# An antibody Fv against an ArsR family regulator

A histidine on a target helix, met by both chains of the starting antibody, was the most distinctive residue of this site. The target was an ArsR family transcriptional regulator from Anaerolineales, possibly a single domain of it. Nothing was measured in a lab: structures were predicted, and each effect was judged from how the model scored the interface.

Target sequence: MTQIQNEYTTSAVVFQLLAHPYRLQILDELRRGDACVCHLQAVLGRTQAYVSQQLRILREADVVIDEKDGLNVYYRIVNPHILQLMEVLMGQAKPSRSVPACPCPRCTEEEVCCN

Starting Fv: VH: QVQLVQSGAEVKKPGSSVKVSCKASGYTITSKMTHWVRQAPGQGLEWIGYIYPYFNALEYNQKFKDKATITADESTNTAYMELSSLRSEDTAVYYCARGFFGMHYWGQGTLVTVSS VL: DIQMTQSPSTLSASVGDRVTITCSASSSLITIHWYQQKPGKAPKLLIYTTTNLHSGVPARFSGSGSGTEFTLTISSLQPDDFATYYCHQDDSSPFTFGQGTKVEVK

Predicted starting complex, target first:
């Protein structure tokens, strides 16, 4: 099939980034507040390697960045297009929460984040 | 360390073609979006197109669709842009740049001069 | 095509001045990016997605705006800041740059 070059290609890439249940779940959790890998592992119920791979895809596409806060590393969404699309599809971000299996600090909950 | 290193300056005659290379180090070229941007002498920046191999995505500015061909070679970790049917107005510095939502890293530029 | 119009085209300033460069888009945008370019050098990303400082960019740089109007601010101009600045949109193809704003010594 001949590759079609048109103005919709970039938008299609954005939707491909979102077209994965676990990437959507990661992004939905990050809409609640910055989170470490351990927090995301607990939410997804997947291995650290799997979560790190999904975060790498998002980071390499400049959707998220990692930020150091003291001894902890948190991920944050930096792309407002992604935030707007998720709000349309999934509604407003829910408030930040602690995850019982991972007692890490969050922006609004002020606890130590696991690495 | 992320780095983009481009091939050297080229002097070409009208009607010929040129292939500019952009070798990536510190990352895999297929995992990132690579743009090509030109800057004519004393002028601003003009986007030519990009390639993003992981997503099998390739897009051109319509102005350059029949002028430029963008490819990438994973085995050499290098992106390429070929310009065809060169004319004097194609004289410019050509940059490769990496990033989705902003161009975060840039090559040093390749001057292509087209003169008879 | 979305036209990006920068104002002013040229700006004369002294070290220590607060510098403001505006970028107007012909259509509403979600986000824009700012680059610095010095003669003979490649552009360098300063601000991406309207407000985020790229790694290593001094805190005196900031970005703001929404819709069709965006601003780059240098809170206290330093000698290293004399350069040409470009805004850039990648919301809609073709991706377009502003015409540039040259910041030069007064």
């Amino acid at each position: 099939m001949t590759q079609i070059q048109n103005e919709y290609t970039t938008s299609a890439v954005v939707f491909q980034l979102l077209a994965h249940p676990y990437r959507l779940q990661i992004l939905d959790e990050l809409r609640r507040g910055d989170a470490c890998v351990c927090h995301l592992q607990a939410v997804l119920g997947r291995t650290q390697a799997y979560v790190s791979q999904q975060l790498r895809i998002l980071r390499e596409a400049d959707v998220v960045i990692d930020e150091k806060d003291g001894l902890n590393v948190y991920y944050r969404i930096v792309n407002p297009h992604i935030l707007q699309l998720m709000e349309v599809l999934m509604g407003q971000a829910k408030p930040s929460r602690s995850v019982p299996a991972c007692p890490c600090p969050r922006c609004t909950e002020e606890e130590v984040c696991c690495n | 360390q992320v780095q983009l290193v481009q091939s050297g300056a080229e002097v070409k005659k009208p009607g010929s073609s040129v292939k500019v290379s952009c070798k990536a180090s510190g990352y895999t070229i297929t995992s990132k979006m690579t743009h090509w941007v030109r800057q004519a002498p004393g002028q601003g920046l003009e986007w030519i197109g990009y390639i993003y191999p992981y997503f099998n995505a390739l897009e051109y500015n319509q102005k350059f669709k029949d002028k430029a061909t963008i490819t990438a070679d994973e085995s050499t970790n290098t992106a390429y842009m070929e310009l065809s049917s060169l004319r004097s107005e194609d004289t410019a510095v050509y940059y490769c740049a990496r990033g989705f939502f902003g161009m975060h890293y840039w090559g040093q530029g390749t001057l292509v001069t087209v003169s008879s | 095509d979305i036209q990006m119009t920068q104002s002013p085209s040229t700006l004369s300033a002294s070290v220590g001045d607060r510098v403001t460069i505006t970028c107007s888009a012909s259509s509403s945008l979600i986000t824009i990016h700012w680059y610095q370019q010095k003669p003979g050098k490649a552009p360098k990303l300063l601000i991406y997605t309207t407000t985020n400082l790229h790694s290593g960019v001094p805190a005196r740089f900031s970005g703001s705006g929404s819709g069709t109007e965006f601003t780059l601010t240098i809170s206290s101009l330093q000698p290293d800041d004399f350069a040409t600045y470009y805004c850039h949109q990648d919301d809609s193809s073709p991706f377009t740059f502003g015409q540039g704003t040259k910041v030069e010594v007064k």

Numbering runs sequentially along each chain, not by an antibody scheme. Binder residues are marked heavy or light. Each round applied swaps to the incumbent, the best design so far.

## Round 1: heavy K32H, light I30V

Heavy K32H with light I30V scored above the start and became the incumbent. Histidine kept lysine's packing and hydrogen bond to the backbone of target E60, while valine still lay against target P80, H81 and Q84. These unchanged contacts did not explain the gain.

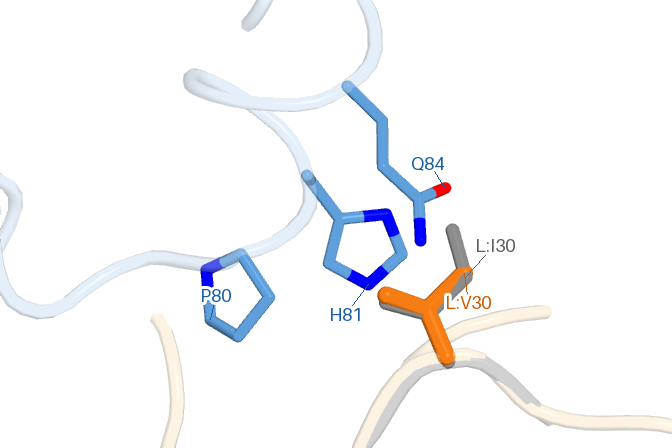
Light I30V (old side chain gray, new orange) beside target P80, H81 and Q84 (blue). Throughout, dashed lines are the polar contacts of just the one model drawn; only those that persist from model to model count as bonds in the text.

## Round 2: heavy F101H, light S93V

Heavy F101H and light S93V together were predicted to be harmful. Histidine hydrogen-bonded to target N79 and reached H81 but left D62, and valine gave up serine's contact with target E7. Heavy Y50 and E59 also lost hydrogen bonding to target T10, which may have outweighed the new bond.

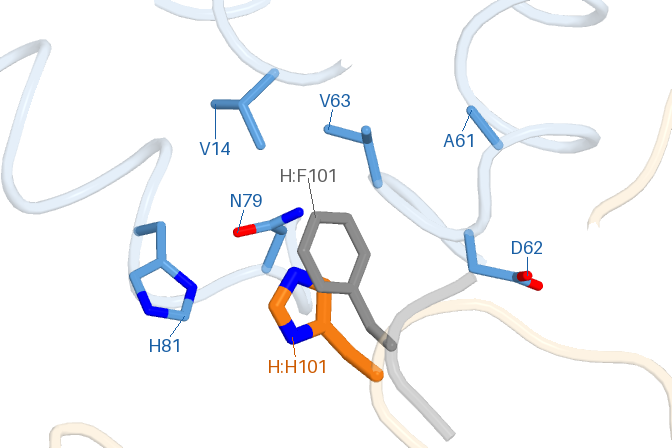
Heavy F101H among target D62, N79 and H81.

## Round 3: heavy Y50N, heavy N56L

Heavy Y50N plus N56L came out about level in the prediction and was not kept. Asparagine still bonded to target T10, though not its backbone, and leucine let go of target M1, Q3 and I4. New contacts from heavy M33 and L58 to target T10 and T9 may have compensated.

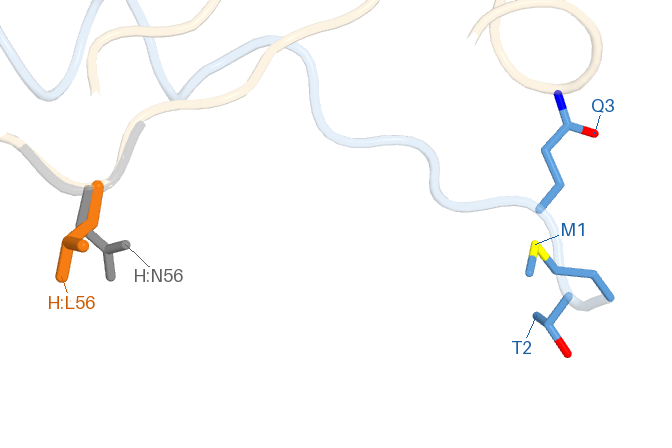
Heavy N56L near target M1, T2 and Q3.

## Round 4: heavy Y54W, heavy A57F

With heavy Y54W and A57F, the design scored far below the incumbent. The tyrosine had only grazed target I57, and the alanine target Q3, I4, T9 and V13. The variant could not be placed reliably, perhaps because the larger rings lacked room.

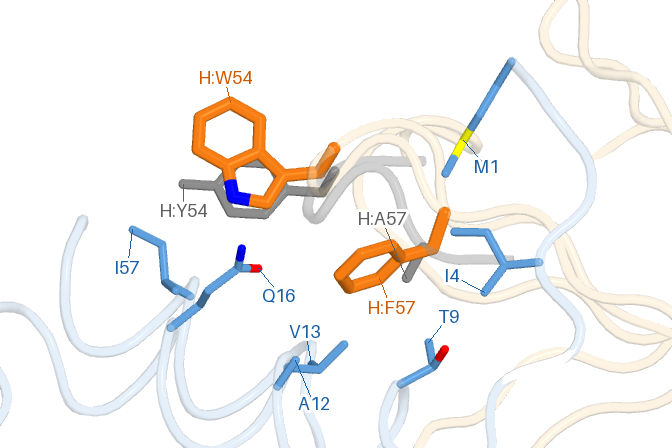
Heavy A57F and Y54W with target I4, T9, V13 and I57.

## Round 5: heavy Y52L, light S93T

Heavy Y52L with light S93T was expected to reduce affinity sharply. The tyrosine had rested on target V13 and the serine on target E7. No dependable complex emerged, so neither swap could be singled out.

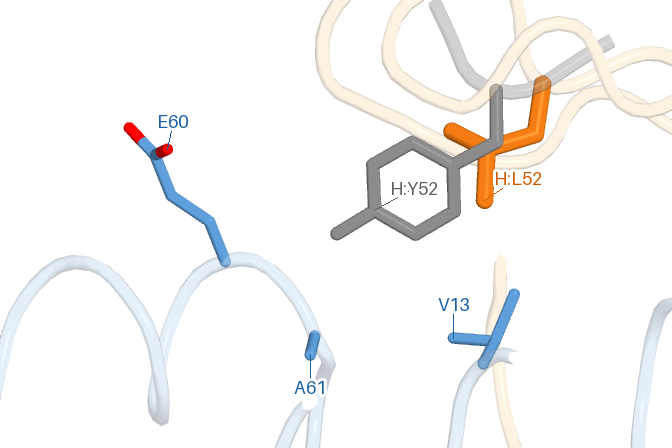
Heavy Y52L beside target V13, E60 and A61.

## Round 6: heavy T28N, heavy Y54R

Heavy T28N and Y54R came out ahead in the prediction and were carried forward. Heavy position 28 made no lasting contact in either form. Arginine replaced a glancing touch on target I57 with a salt bridge to target E60. That pairing probably supplied the gain, despite the like charge of target R56 nearby.

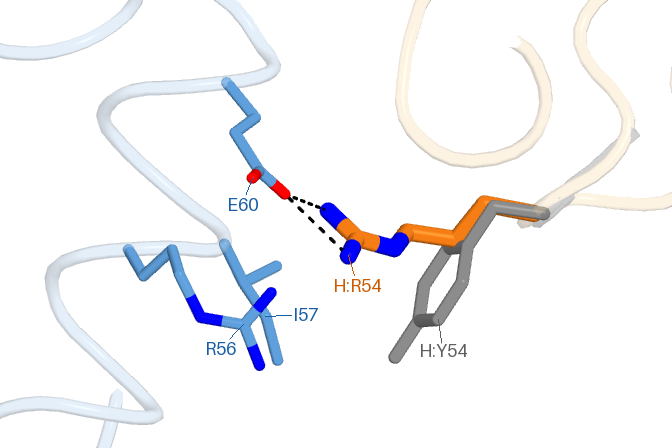
Heavy Y54R with target R56, I57 and E60.

## Round 7: light Y48I, light S93T

Light Y48I plus S93T was predicted to be very harmful. Isoleucine lost the framework tyrosine's contact with target V78, plausibly for lack of reach. Threonine left target E7 and only brushed T10, from which light F95 withdrew. A new backbone hydrogen bond from heavy F101 to target D62 apparently could not compensate.

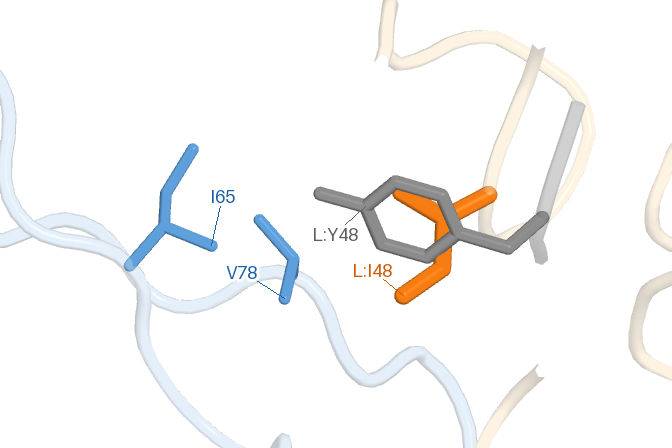
Light Y48I near target I65 and V78.

## Round 8: heavy Y52K, heavy F100I

Heavy Y52K with F100I fell far behind in the prediction, leaving the binding mode uncertain. Both original rings had covered target V13, and the phenylalanine also met target T10, V14 and A61. A charge and a smaller branched side chain likely suited this mostly nonpolar patch poorly.

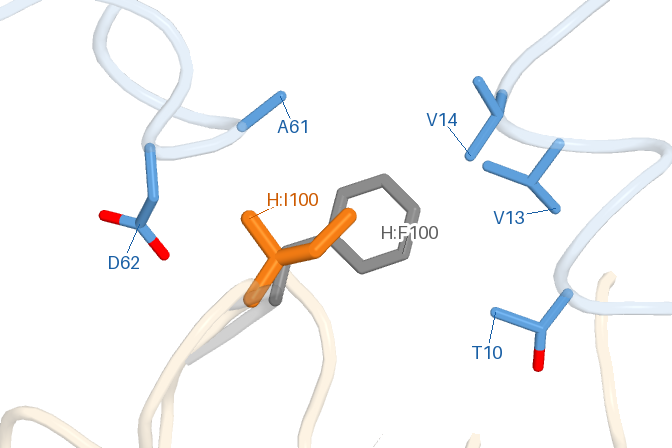
Heavy F100I, laid onto the earlier pose, with target T10, V13, V14 and A61.

## Round 9: heavy F101L, light Y48N

Combining heavy F101L and light Y48N scored far below the incumbent. The swaps removed a ring from target D62 and N79 and another from target V78. Either may have helped seat the antibody, but no trustworthy structure showed which.

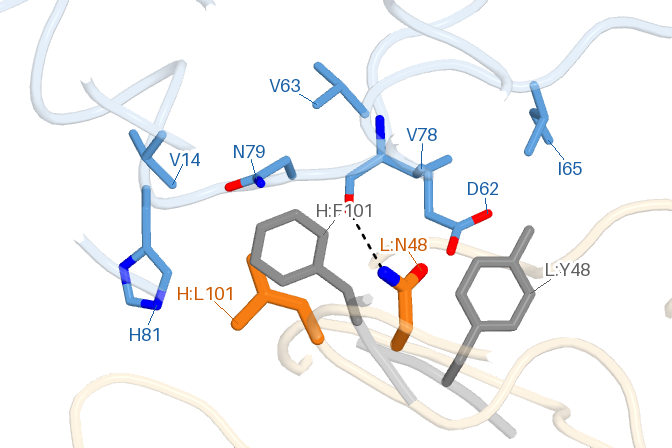
Heavy F101L and light Y48N with target D62, V78, N79 and H81.

## Round 10: heavy Y52R, heavy L58P

Heavy Y52R and L58P were expected to reduce affinity greatly, and the model settled on no clear arrangement. Arginine brought charge to the position facing target V13. Proline replaced a leucine lying against target Q3 and may have distorted CDR-H2.

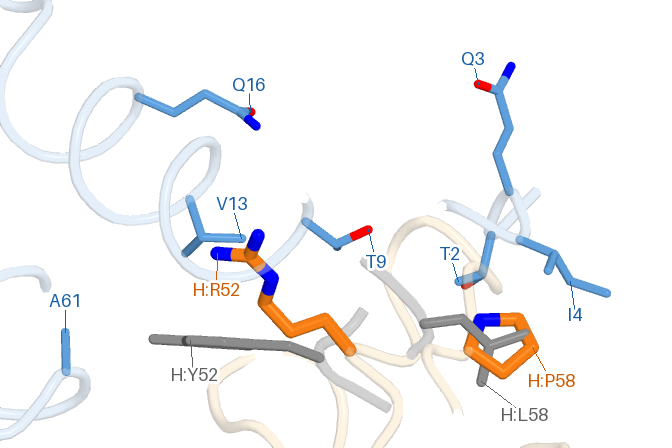
Heavy Y52R and L58P, laid onto the earlier pose, near target Q3 and V13.

## Round 11: heavy L58Y, heavy E59H, light V30I, light N52E

Heavy L58Y and E59H with light V30I and N52E were predicted to be helpful, giving a new incumbent. Tyrosine added a hydrogen bond to target Q3. Histidine stayed against target T9, trading a bond to T10 for one to the N6 backbone. The restored isoleucine kept valine's partners, and glutamate formed a salt bridge with target R76 while remaining on V78. The new polar pairings plausibly outweighed light F95 leaving target T10, though no swap was isolated.

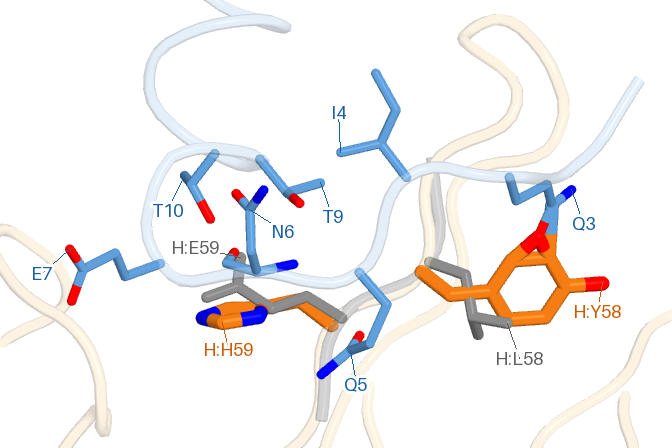
Heavy E59H and L58Y along target Q3, N6, T9 and T10.

## Round 12: heavy S31A, heavy Y50F, heavy F100Y, heavy F101W

Together, heavy S31A, Y50F, F100Y and F101W scored below the incumbent. Alanine, like serine, hardly met target E60. Lacking a hydroxyl, heavy F50 merely leaned on target T10. Heavy Y100 bonded to that residue's backbone but lost packing on target T10, V14 and L17. These losses seemed to exceed the gains, which included tryptophan reaching target V14 and the A61 backbone.

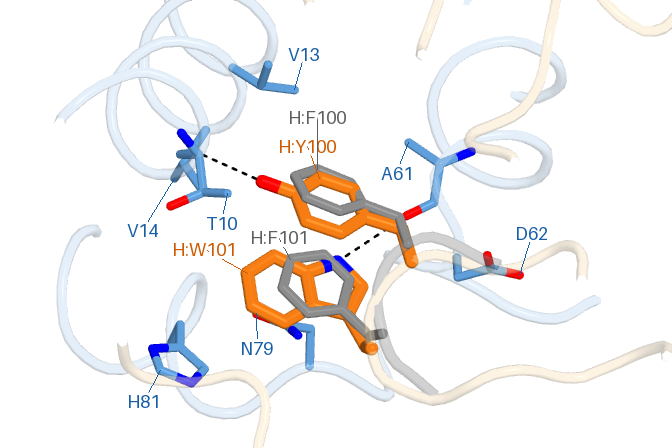
Heavy F100Y and F101W with target T10, V14, A61 and D62.

## Round 13: heavy G99F, heavy F101L

Heavy G99F plus F101L came out far behind in the prediction, with no reliable placement. The glycine had skimmed target D62, so a ring there may have crowded CDR-H3. Leucine also removed the aromatic face against target D62, N79 and H81.

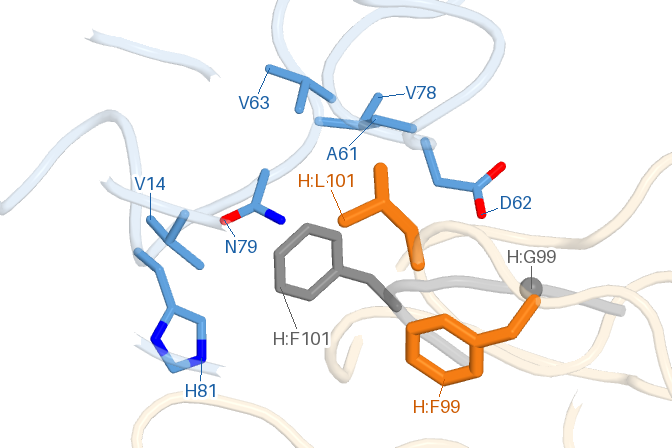
Heavy F101L and G99F, laid onto the earlier pose, by target D62, N79 and H81.

## Round 14: heavy H32K, light E52N

The reversions heavy H32K and light E52N were predicted to be strongly harmful. Lysine met target E60 as histidine had, whereas asparagine reduced the salt bridge with target R76 to a hydrogen bond. That pointed to the lost charge pair, although round 1 suggested heavy H32 might also matter.

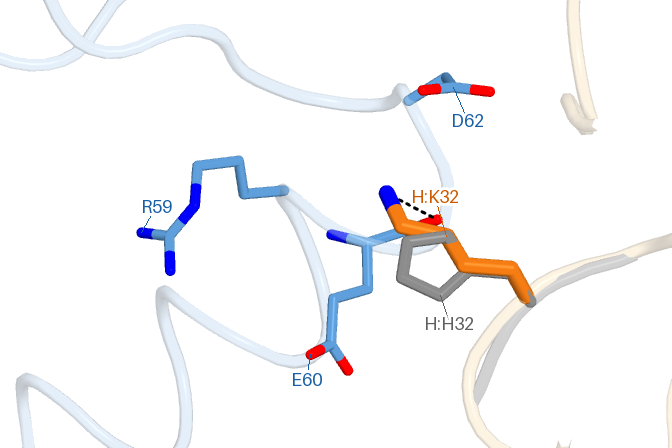
Heavy H32K beside target R59, E60 and D62.

## Round 15: heavy S31T, heavy R54V, heavy F55Y, heavy F101T

Heavy S31T, R54V, F55Y and F101T were jointly expected to reduce affinity. Heavy positions 31 and 55 kept their partners, while heavy T101 exchanged ring packing for hydrogen bonds to target D62 and N79. Target E60 lost both its salt bridge and its backbone bond to heavy H32, a likely part of the cost.

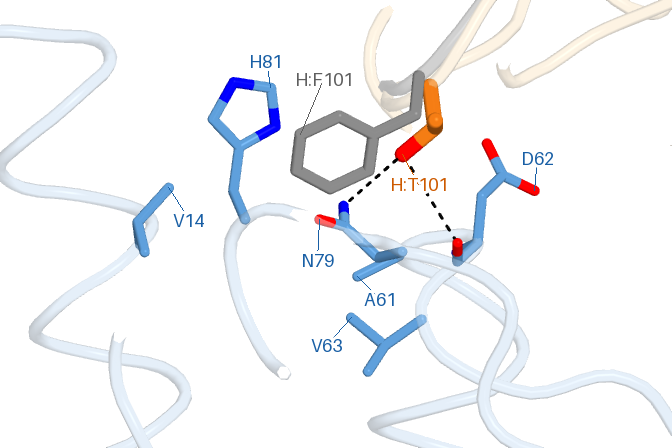
Heavy F101T among target D62, N79 and H81.

## Round 16: heavy S31R, light D91E

With heavy S31R and light D91E, the design scored far below the incumbent and gave no credible complex. The serine had scarcely reached target E60, while the aspartate had packed against and hydrogen-bonded to target H81. Glutamate may have been too long for that pairing, or arginine too bulky for its site.

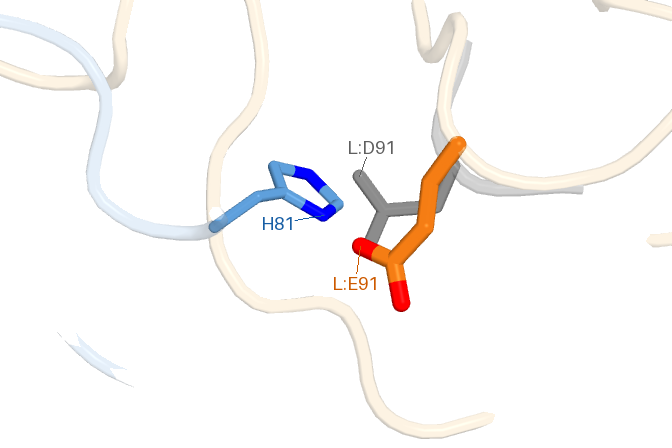
Light D91E, laid onto the earlier pose, beside target H81.

## Round 17: heavy F101E, light D91T

Heavy F101E with light D91T was predicted to be very harmful. Glutamate hydrogen-bonded to target N79 and H81 but sat against target D62, where like charges probably repelled. Threonine nearly lost touch with target H81, and heavy F100 slipped off target L17.

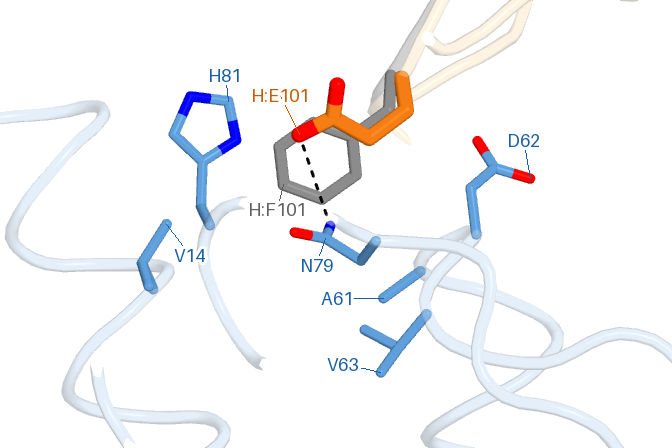
Heavy F101E with target D62, N79 and H81.

## Round 18: heavy F55D, light I30F

Heavy F55D and light I30F came out far behind in the prediction. Light F30 retained target P80, H81 and Q84, but aspartate abandoned target V13 and L17 and only grazed Q16. Hydrogen bonds from heavy H32 and Y50 to target E60 and T10 also disappeared. Replacing a ring with a charge at a hydrophobic patch seemed the likelier cause.

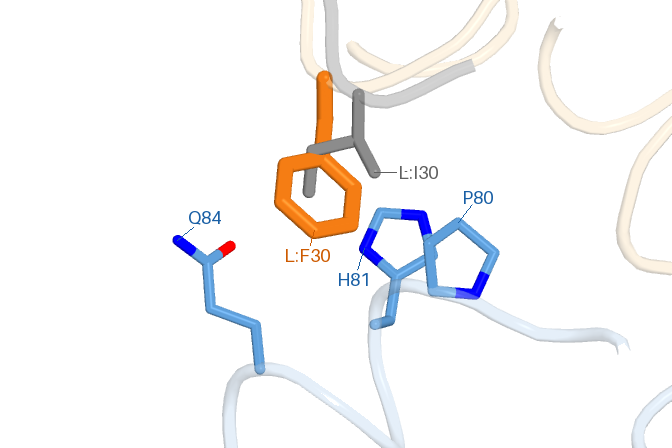
Light I30F beside target P80, H81 and Q84.

## The final design

The round 11 design was the best overall and scored far above the start, with a confidently predicted interface. It carried heavy T28N, K32H, Y54R, L58Y and E59H, plus light N52E.

Final Fv: VH: QVQLVQSGAEVKKPGSSVKVSCKASGYNITSHMTHWVRQAPGQGLEWIGYIYPRFNAYHYNQKFKDKATITADESTNTAYMELSSLRSEDTAVYYCARGFFGMHYWGQGTLVTVSS VL: DIQMTQSPSTLSASVGDRVTITCSASSSLITIHWYQQKPGKAPKLLIYTTTELHSGVPARFSGSGSGTEFTLTISSLQPDDFATYYCHQDDSSPFTFGQGTKVEVK

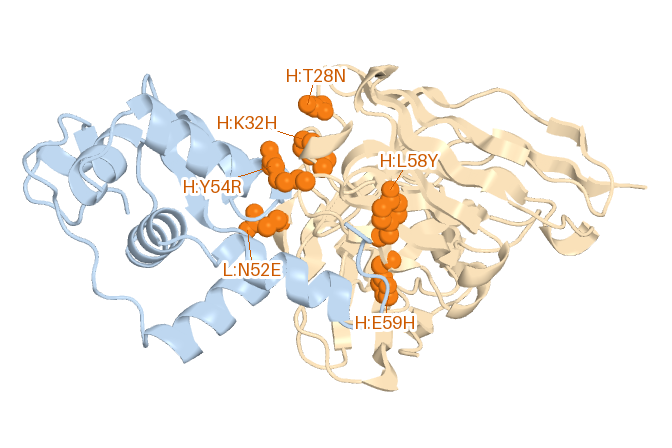
The final complex, with the target pale blue, the binder pale orange and side chains differing from the start as orange spheres.

## What this target wanted

Swaps always came in groups, so these preferences were inferred. The predictions favored an aromatic core: heavy Y52, F55 and F100 over the target helix bearing V13, V14 and L17, heavy F101 against target D62, N79 and H81, and light Y48 on target V78.

Around that core they favored complementary charges, with heavy R54 facing target E60 and light E52 facing target R76. Hydrogen-bonding side chains completed the rim: light D91 for target H81, heavy H32 for the target E60 backbone, and heavy Y50, Y58 and H59 for target T10, Q3 and N6. Isoleucine or valine suited light position 30, beside target P80.

The predictions disfavored designs that replaced core rings with charged or smaller side chains, put large rings at heavy A57 or G99, altered light D91, or gave up either salt bridge. New hydrogen bonds from heavy position 101 never rescued a design that had lost its phenylalanine.